# Tuning a minibinder against a Bacillales phage envelope protein

The target was a phage envelope protein from Bacillales, or possibly one domain of it.

Target sequence: MLNEQAILQVVTSEENAGDFPKVIQGFKELGVTKYQFLVQRGVYVFWDEEENMVEATLNGVPMPVSTEISAEKLRVAIKEAQAGRIDFEQFVTLAGLAGIGLWEADLAAMKVTYIDNAGNDLVIEPIPSI

Starting minibinder: MSLEDLFDPFFIFLFRWGAAGYMLYQFIINVRIENTPKNSPRYKRLVEEKEHAKEMMRKLYEAYEAQQ

Structure prediction before any mutation:
């Protein structure tokens, strides 16, 4: 069942340490169909198919979101993160500077979408399955 | 030599999820570190795992770029 304690158990479980596919499977078993990171609030939120929502506020990283939108700044930040050159807090900062209000991983559609505060999709990336 | 031949399948999977996947991984390990006593062996292990993952992502990216 989707609730805050269940999400925190998946996040903090030693069985799931260092094994990202098992964490994702744990979220799916709770009924999670998508998750988002809300840049201005600095939190992850998790949604089920019935639109119930749970917020994971642990270790929040709130950052300002620019009114100036740049897909190119975002693509650079995405590349830097994937290359292991910047940490979580740096990525959130850069995403906010690029105008991203949130990014969303849709586990049913298997894609990640970076979305500005007006609701426009700035960058969409597919999620591969193993 | 393919990336799958050179790297642990876990890091290949994480790499293919891109920045969003790797960022969720970093969030999770940061939460775990924050909830572990600093004088414990588990804390040291988690910090080392975080640094190792960063190194593996960097090496994967370099190998990927070299094959382009």
């Amino acid at each position: 069942m989707l609730n805050e304690q269940a999400i925190l158990q998946v996040v903090t479980s030693e069985e799931n340490a260092g094994d990202f596919p098992k964490v994702i499977q744990g979220f799916k078993e709770l009924g999670v169909t998508k998750y988002q990171f809300l840049v201005q609030r600095g939190v992850y939120v998790f949604w089920d198919e019935e639109e119930n929502m749970v917020e994971a506020t642990l270790n929040g990283v709130p950052m300002p979101v620019s009114t100036e939108i740049s897909a190119e700044k975002l693509r650079v930040a995405i590349k830097e993160a994937q290359a292991g050159r910047i940490d979580f807090e740096q990525f959130v900062t850069l995403a906010g500077l690029a105008g991203i209000g949130l990014w969303e991983a849709d586990l049913a559609a298997m894609k990640v979408t970076y979305i500005d505060n007006a609701g426009n999709d700035l960058v969409i990336e597919p999620i591969p399955s193993i | 030599m393919s990336l799958e031949d050179l790297f642990d399948p876990f890091f290949i999977f994480l790499f293919r999820w891109g920045a969003a996947g790797y960022m969720l991984y970093q969030f999770i390990i940061n939460v775990r570190i924050e909830n572990t006593p600093k004088n414990s062996p588990r804390y040291k292990r988690l910090v080392e795992e975080k640094e190792h993952a960063k190194e593996m992502m960097r090496k994967l990216y370099e190998a990927y770029e070299a094959q382009q």

All structures and binding effects here were computed rather than measured, so they may be mistaken.

## Around the binder's central helix

Step 1 combined Ala19→Ser and Arg32→Met in helix 2, and predicted affinity decreased. Ser19 kept alanine's contact with target Ile78 and added a hydrogen bond to target Tyr114. Arg32 had hydrogen-bonded to the target backbone at Val11, Ser13 and Asn16, whereas methionine only lay against Thr12 and Ala17. Losing those bonds was a plausible cost, though the mutations were not tested separately.

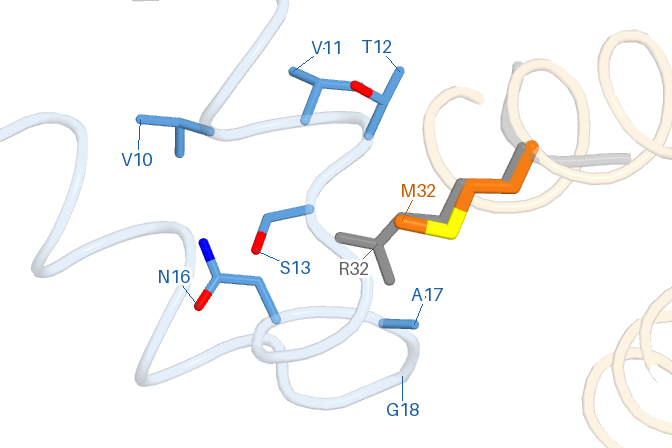
Arg32→Met near target Val11, Ser13 and Asn16, with the old side chain gray, the new one orange and target residues blue. Throughout, dashed lines are the polar contacts of just the one model drawn; some don't hold up in repeat predictions, and the text doesn't count them.

Step 2, Tyr22→Lys, scored below the current lead, still the starting design. The helix 2 tyrosine had only grazed target Ala81 and Gly84. Lysine settled against target Gln82, while binder Phe15 lost its packing and backbone hydrogen bond there, so the new contact may have displaced a better one.

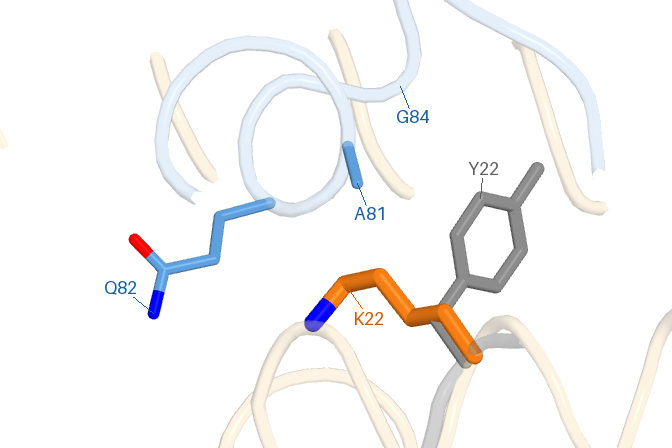
Tyr22→Lys with target Ala81, Gln82 and Gly84.

With Ala19→Gln and Tyr61→Asn in step 3, computed binding went down. Glutamine reached beyond target Ile78 to Ala81 and Phe91, and hydrogen-bonded to Tyr114. On helix 3, Asn61 kept target Ala83 but lost Lys79. Burying a polar amide among hydrophobic residues can cost more than a hydrogen bond repays, but either mutation could have been responsible.

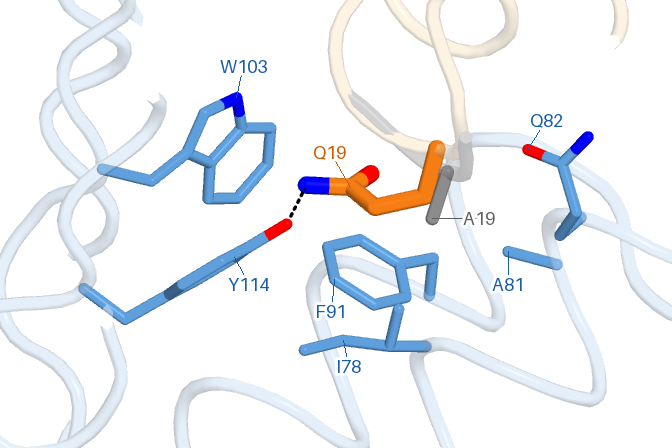
Ala19→Gln among target Ile78, Ala81, Phe91 and Tyr114.

Leu24→Val, in step 4, decreased predicted affinity sharply. From the middle of helix 2, leucine had nestled against target Phe20, Tyr35 and Tyr44, with a backbone hydrogen bond to Tyr44. Valine touched only Phe20. Shorter and less comfortable in a helix, it probably fitted this aromatic pocket poorly.

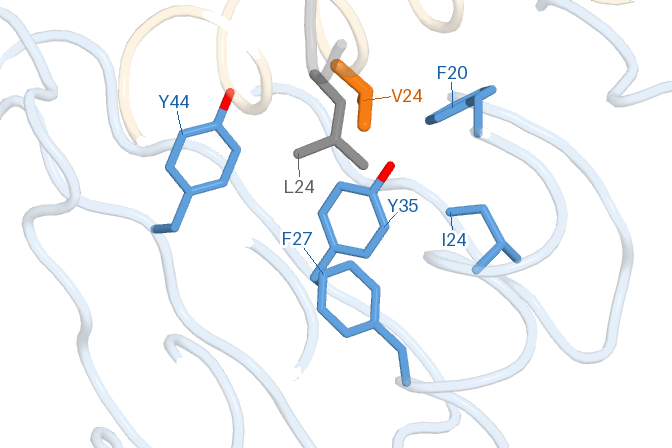
Leu24→Val facing target Phe20, Tyr35 and Tyr44.

Step 5 paired Leu14→Phe in helix 1 with Glu34→Asn in helix 2, and computed binding went down. Phenylalanine met target Phe20 as leucine had, while Asn34 replaced glutamate's packing on target Asn59 with a hydrogen bond. Binder Gln26 also stopped packing on target Phe88, but the contacts offered no clear explanation.

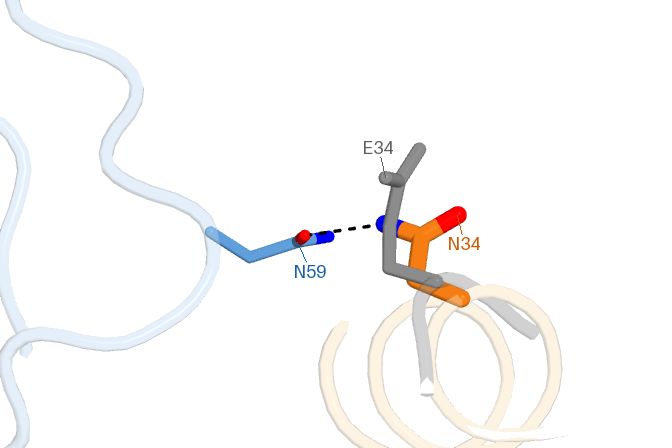
Glu34→Asn next to target Asn59.

## The surface around target Asp87 and Phe88

In step 6, Met23→Gln scored far below the current lead. The helix 2 methionine had fitted against target Ala81, Phe88 and Phe91. Glutamine still reached the rings but lost Ala81, and binder Phe27 came away from Phe88. Since the side chains are similar in length, the likely problem was a polar amide in a greasy pocket.

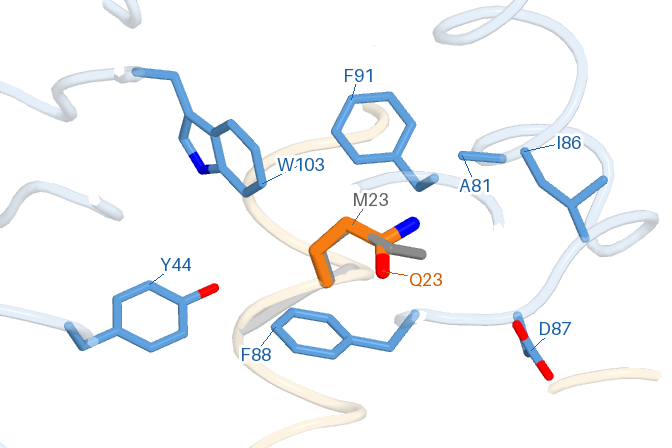
Met23→Gln among target Ala81, Phe88 and Phe91.

Predicted affinity decreased with Gln26→His in step 7. One turn further along helix 2, histidine preserved glutamine's contact with target Asp87 and its hydrogen bond to the Phe88 backbone, but no longer packed on Phe88. Binder Lys54 also lost its salt bridge to Asp87. The rigid ring may have followed this surface less well than flexible glutamine.

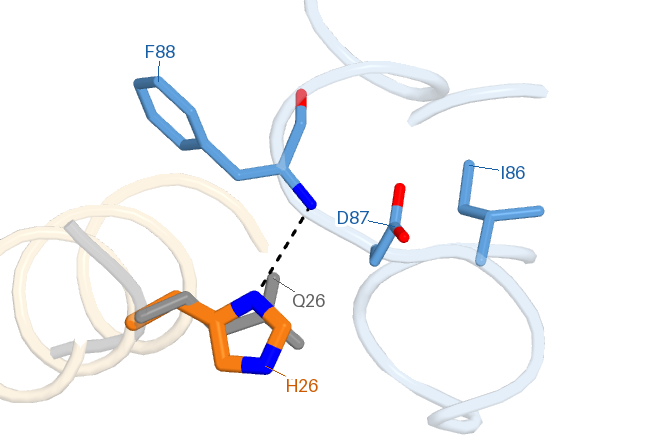
Gln26→His beside target Asp87 and Phe88.

Step 8 introduced Ala20→Val and Leu24→Trp, and computed binding went down steeply. Val20 touched target Val112 as alanine had. Tryptophan kept leucine's aromatic partners and reached target Phe27, but the backbone hydrogen bond to Tyr44 disappeared, and binder Trp17 lost target Ile24. Crowding seemed likely, although it could have come from either enlarged side chain.

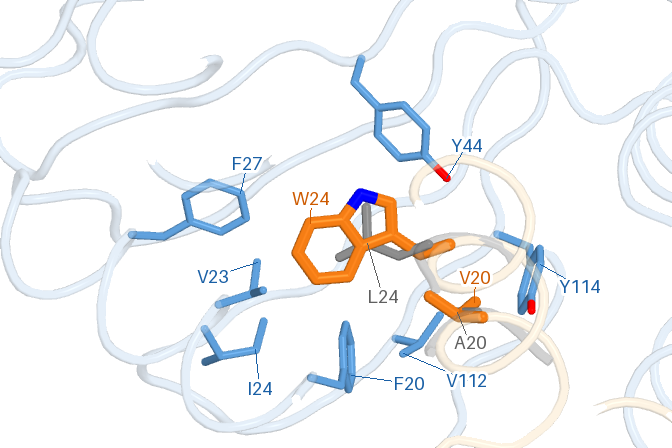
Leu24→Trp and Ala20→Val with target Phe20, Phe27, Tyr44 and Val112.

Lys54→Tyr, on helix 3, left step 9 below the current lead. Lysine's salt bridge with target Asp87 gave way to a ring resting on Gly84 and Asp87. An aromatic group may have been an awkward match for this acidic loop, though the step could not distinguish added bulk from lost charge.

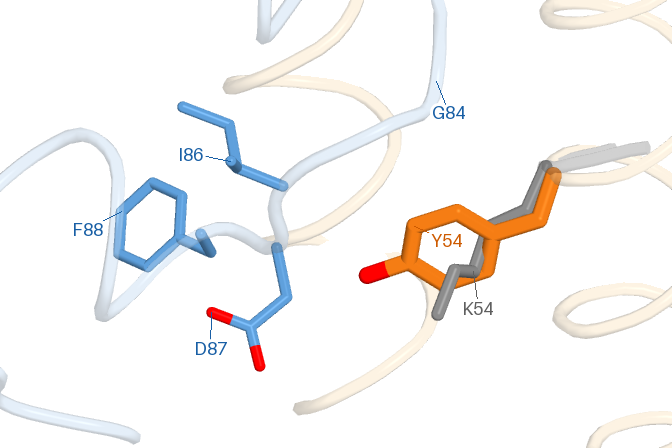
Lys54→Tyr near target Gly84 and Asp87.

## The flanking helices

Step 10 made Phe10→Glu in helix 1, and predicted affinity increased, so this design became the current lead. Phenylalanine had covered target Gly18 through Pro21, while glutamate touched only Pro21 and sat near the like-charged Asp19. Binder Arg32 gained a hydrogen bond to the backbone of target Val10, but binder Gln26 and Asn30 lost their bonds to the target. These contacts did not readily explain the gain.

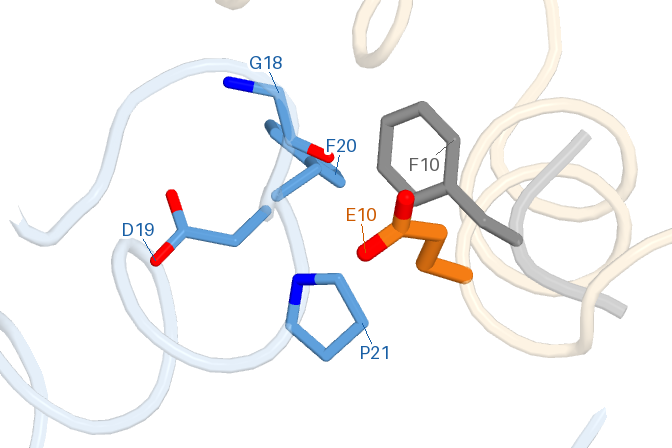
Phe10→Glu alongside target Gly18, Asp19, Phe20 and Pro21.

Computed binding was essentially unchanged by Arg58→Lys in step 11, and the mutation was not kept. Both side chains leaned on target Gly84 from helix 3, suggesting that arginine's guanidinium group had no special role.

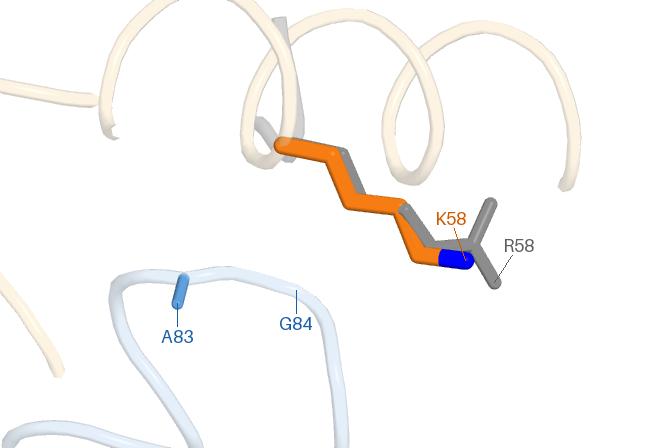
Arg58→Lys by target Ala83 and Gly84.

Step 12, Tyr61→Met, scored about level with the current lead and was also set aside. Methionine kept target Ala83 and traded Lys79 for Gln82. Binder Glu65 formed a salt bridge with Lys79, while binder Met57 lost Gln82. This edge seemed able to swap partners at little cost.

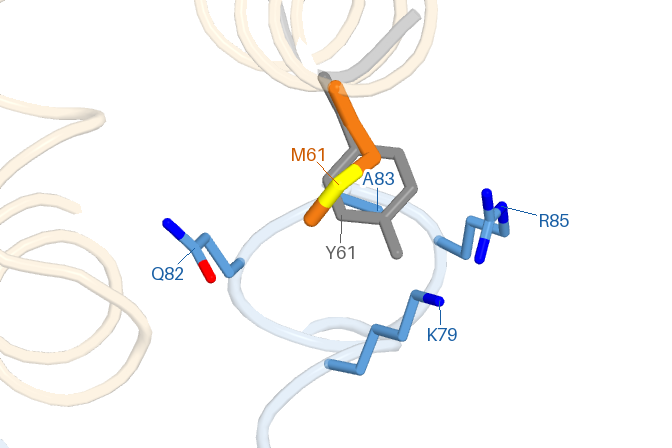
Tyr61→Met with target Lys79, Gln82 and Ala83.

## The target's loops and neighbouring strands

With Phe27→Ser and Asn30→Ala in step 13, computed binding went up, and both joined Glu10 in the current lead. Phe27 had packed on target Tyr44, Leu58 and Phe88. Serine gave up Phe88, kept the others and hydrogen-bonded to Tyr44 and Asn59. Ala30 rested on target Asn59, which asparagine had only brushed.

Nearby, binder Met23 reached target Trp103 and binder Gln26 regained its bond to the Phe88 backbone, although binder Leu24 lost its bond to Tyr44. The smaller side chains may have let helix 2 seat better, but neither could be credited alone.

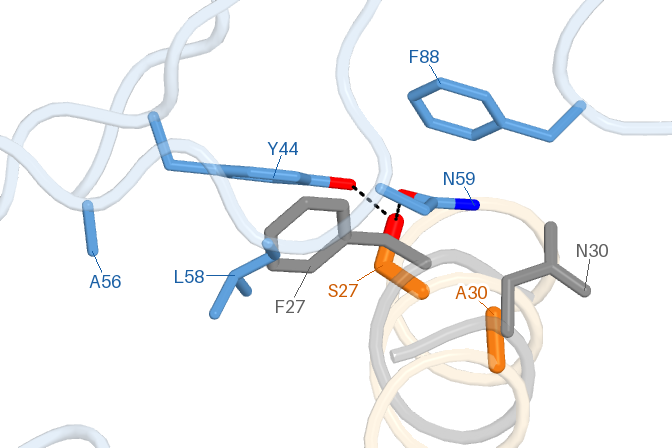
Phe27→Ser and Asn30→Ala near target Tyr44, Leu58, Asn59 and Phe88.

Arg58→Ile, in step 14, left predicted affinity about the same and was not carried forward. Arginine now scarcely reached target Ala83, and isoleucine lay against Gly84. The position apparently did not need a positive charge.

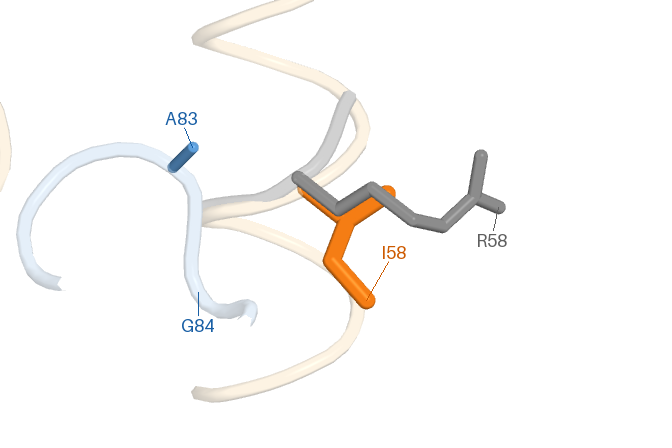
Arg58→Ile by target Ala83 and Gly84.

Step 15 combined Glu10→Tyr with Tyr61→Glu and scored on a par with the current lead, which stayed in place. Tyr10 removed the like-charge pairing with target Asp19 and spread across Asp19, Phe20 and Pro21. Glu61 kept target Ala83, lost Lys79 and formed a salt bridge with Arg85. Binder Tyr25 and Met57 lost their target contacts, so gains and losses may have cancelled.

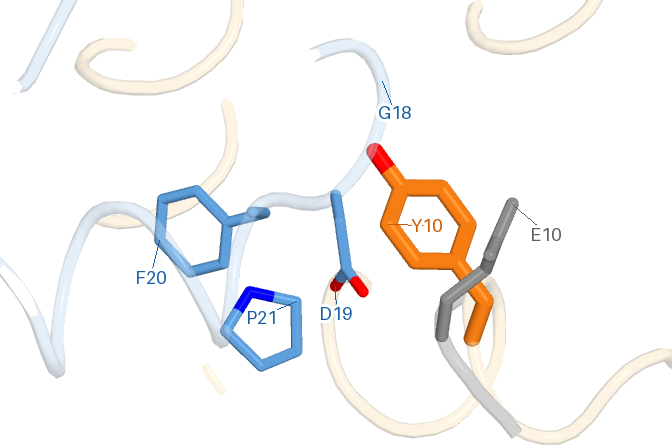
Glu10→Tyr alongside target Asp19, Phe20 and Pro21.

Step 16 brought Gly18→Ile and Arg32→Lys, and predicted affinity decreased greatly. Gly18, in the turn between helices 1 and 2, had made only slight contact with target Gln82. Isoleucine instead met target Glu125, Ile127 and Pro128. Lys32 kept arginine's bond to the target Val11 backbone and gained a salt bridge with Asp19, but lost Asn16 and Ala17.

The whole binder shifted, pulling its Phe13 and Leu14 off target Phe20. Glycine permits backbone angles that isoleucine resists, so a distorted turn was one possible cause, and the loss of arginine's bonding pattern another.

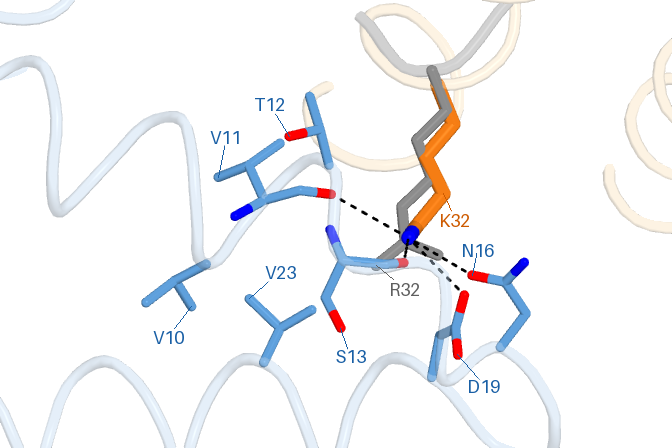
Arg32→Lys near target Val11, Asn16 and Asp19.

Computed binding held steady with Lys54→Ala in step 17, and the mutation was not adopted. In the current lead, lysine no longer formed a salt bridge with target Asp87 and, like alanine, only skimmed Gly84. There was apparently little to lose, unlike in step 9, where tyrosine had both broken that bridge and added bulk.

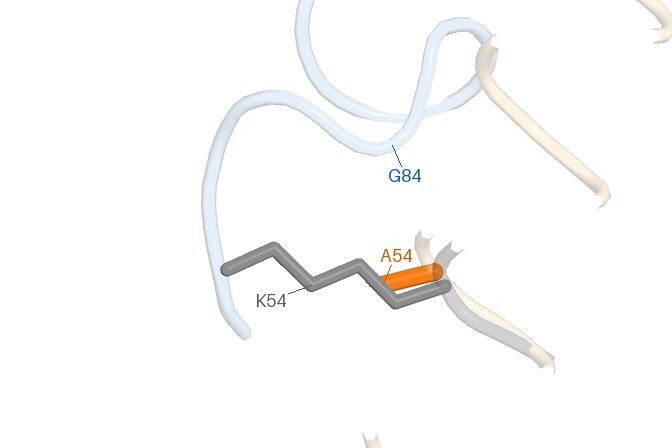
Lys54→Ala close to target Gly84.

## The whole interface

The best design came from step 13 and carried Phe10→Glu, Phe27→Ser and Asn30→Ala. It scored above the starting design, and its interface was predicted with confidence.

Final sequence: MSLEDLFDPEFIFLFRWGAAGYMLYQSIIAVRIENTPKNSPRYKRLVEEKEHAKEMMRKLYEAYEAQQ

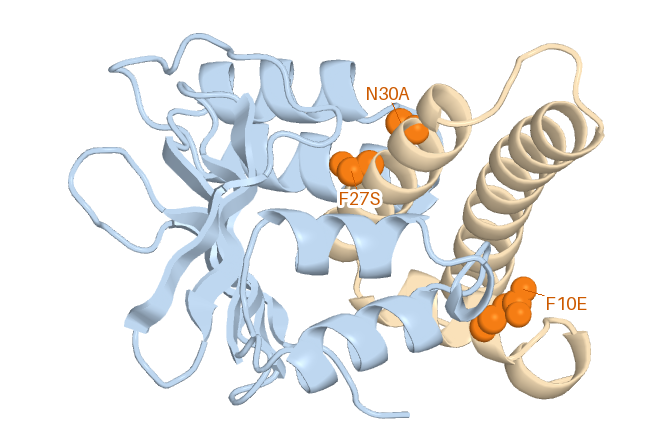
The final complex, with the target pale blue, the binder pale orange and side chains that differ from the start shown as orange spheres.

The predictions favored a hydrophobic anchor on helix 2, with binder Met23 against target Phe88, Phe91 and Trp103, and a medium-sized binder Leu24 against target Phe20, Tyr35 and Tyr44. Binder Phe13, Leu14 and Trp17 added hydrophobic cover over target Phe20, though their individual importance was not isolated.

Around that anchor, the models preferred binder Gln26 bonding to the target's Phe88 backbone, Tyr22 over lysine, and the small Ser27 and Ala30 together beside target Asn59. They also supported keeping binder Arg32 for its bonds to the target backbone, Gly18 in the turn, and alanine at 19 and 20, although these were only changed in paired mutations. Binder position 10 favored glutamate over phenylalanine for unclear reasons, and positions 58 and 61 tolerated varied chemistry.

The changes to avoid, as predicted, were a polar amide at binder position 23, a short branched side chain at 24, rings at 26 and 54, and added bulk at 20 and 24 together. Extra hydrogen bonds or salt bridges did not reliably raise computed binding, whereas every large drop came with a disturbed hydrophobic anchor or a shifted binder.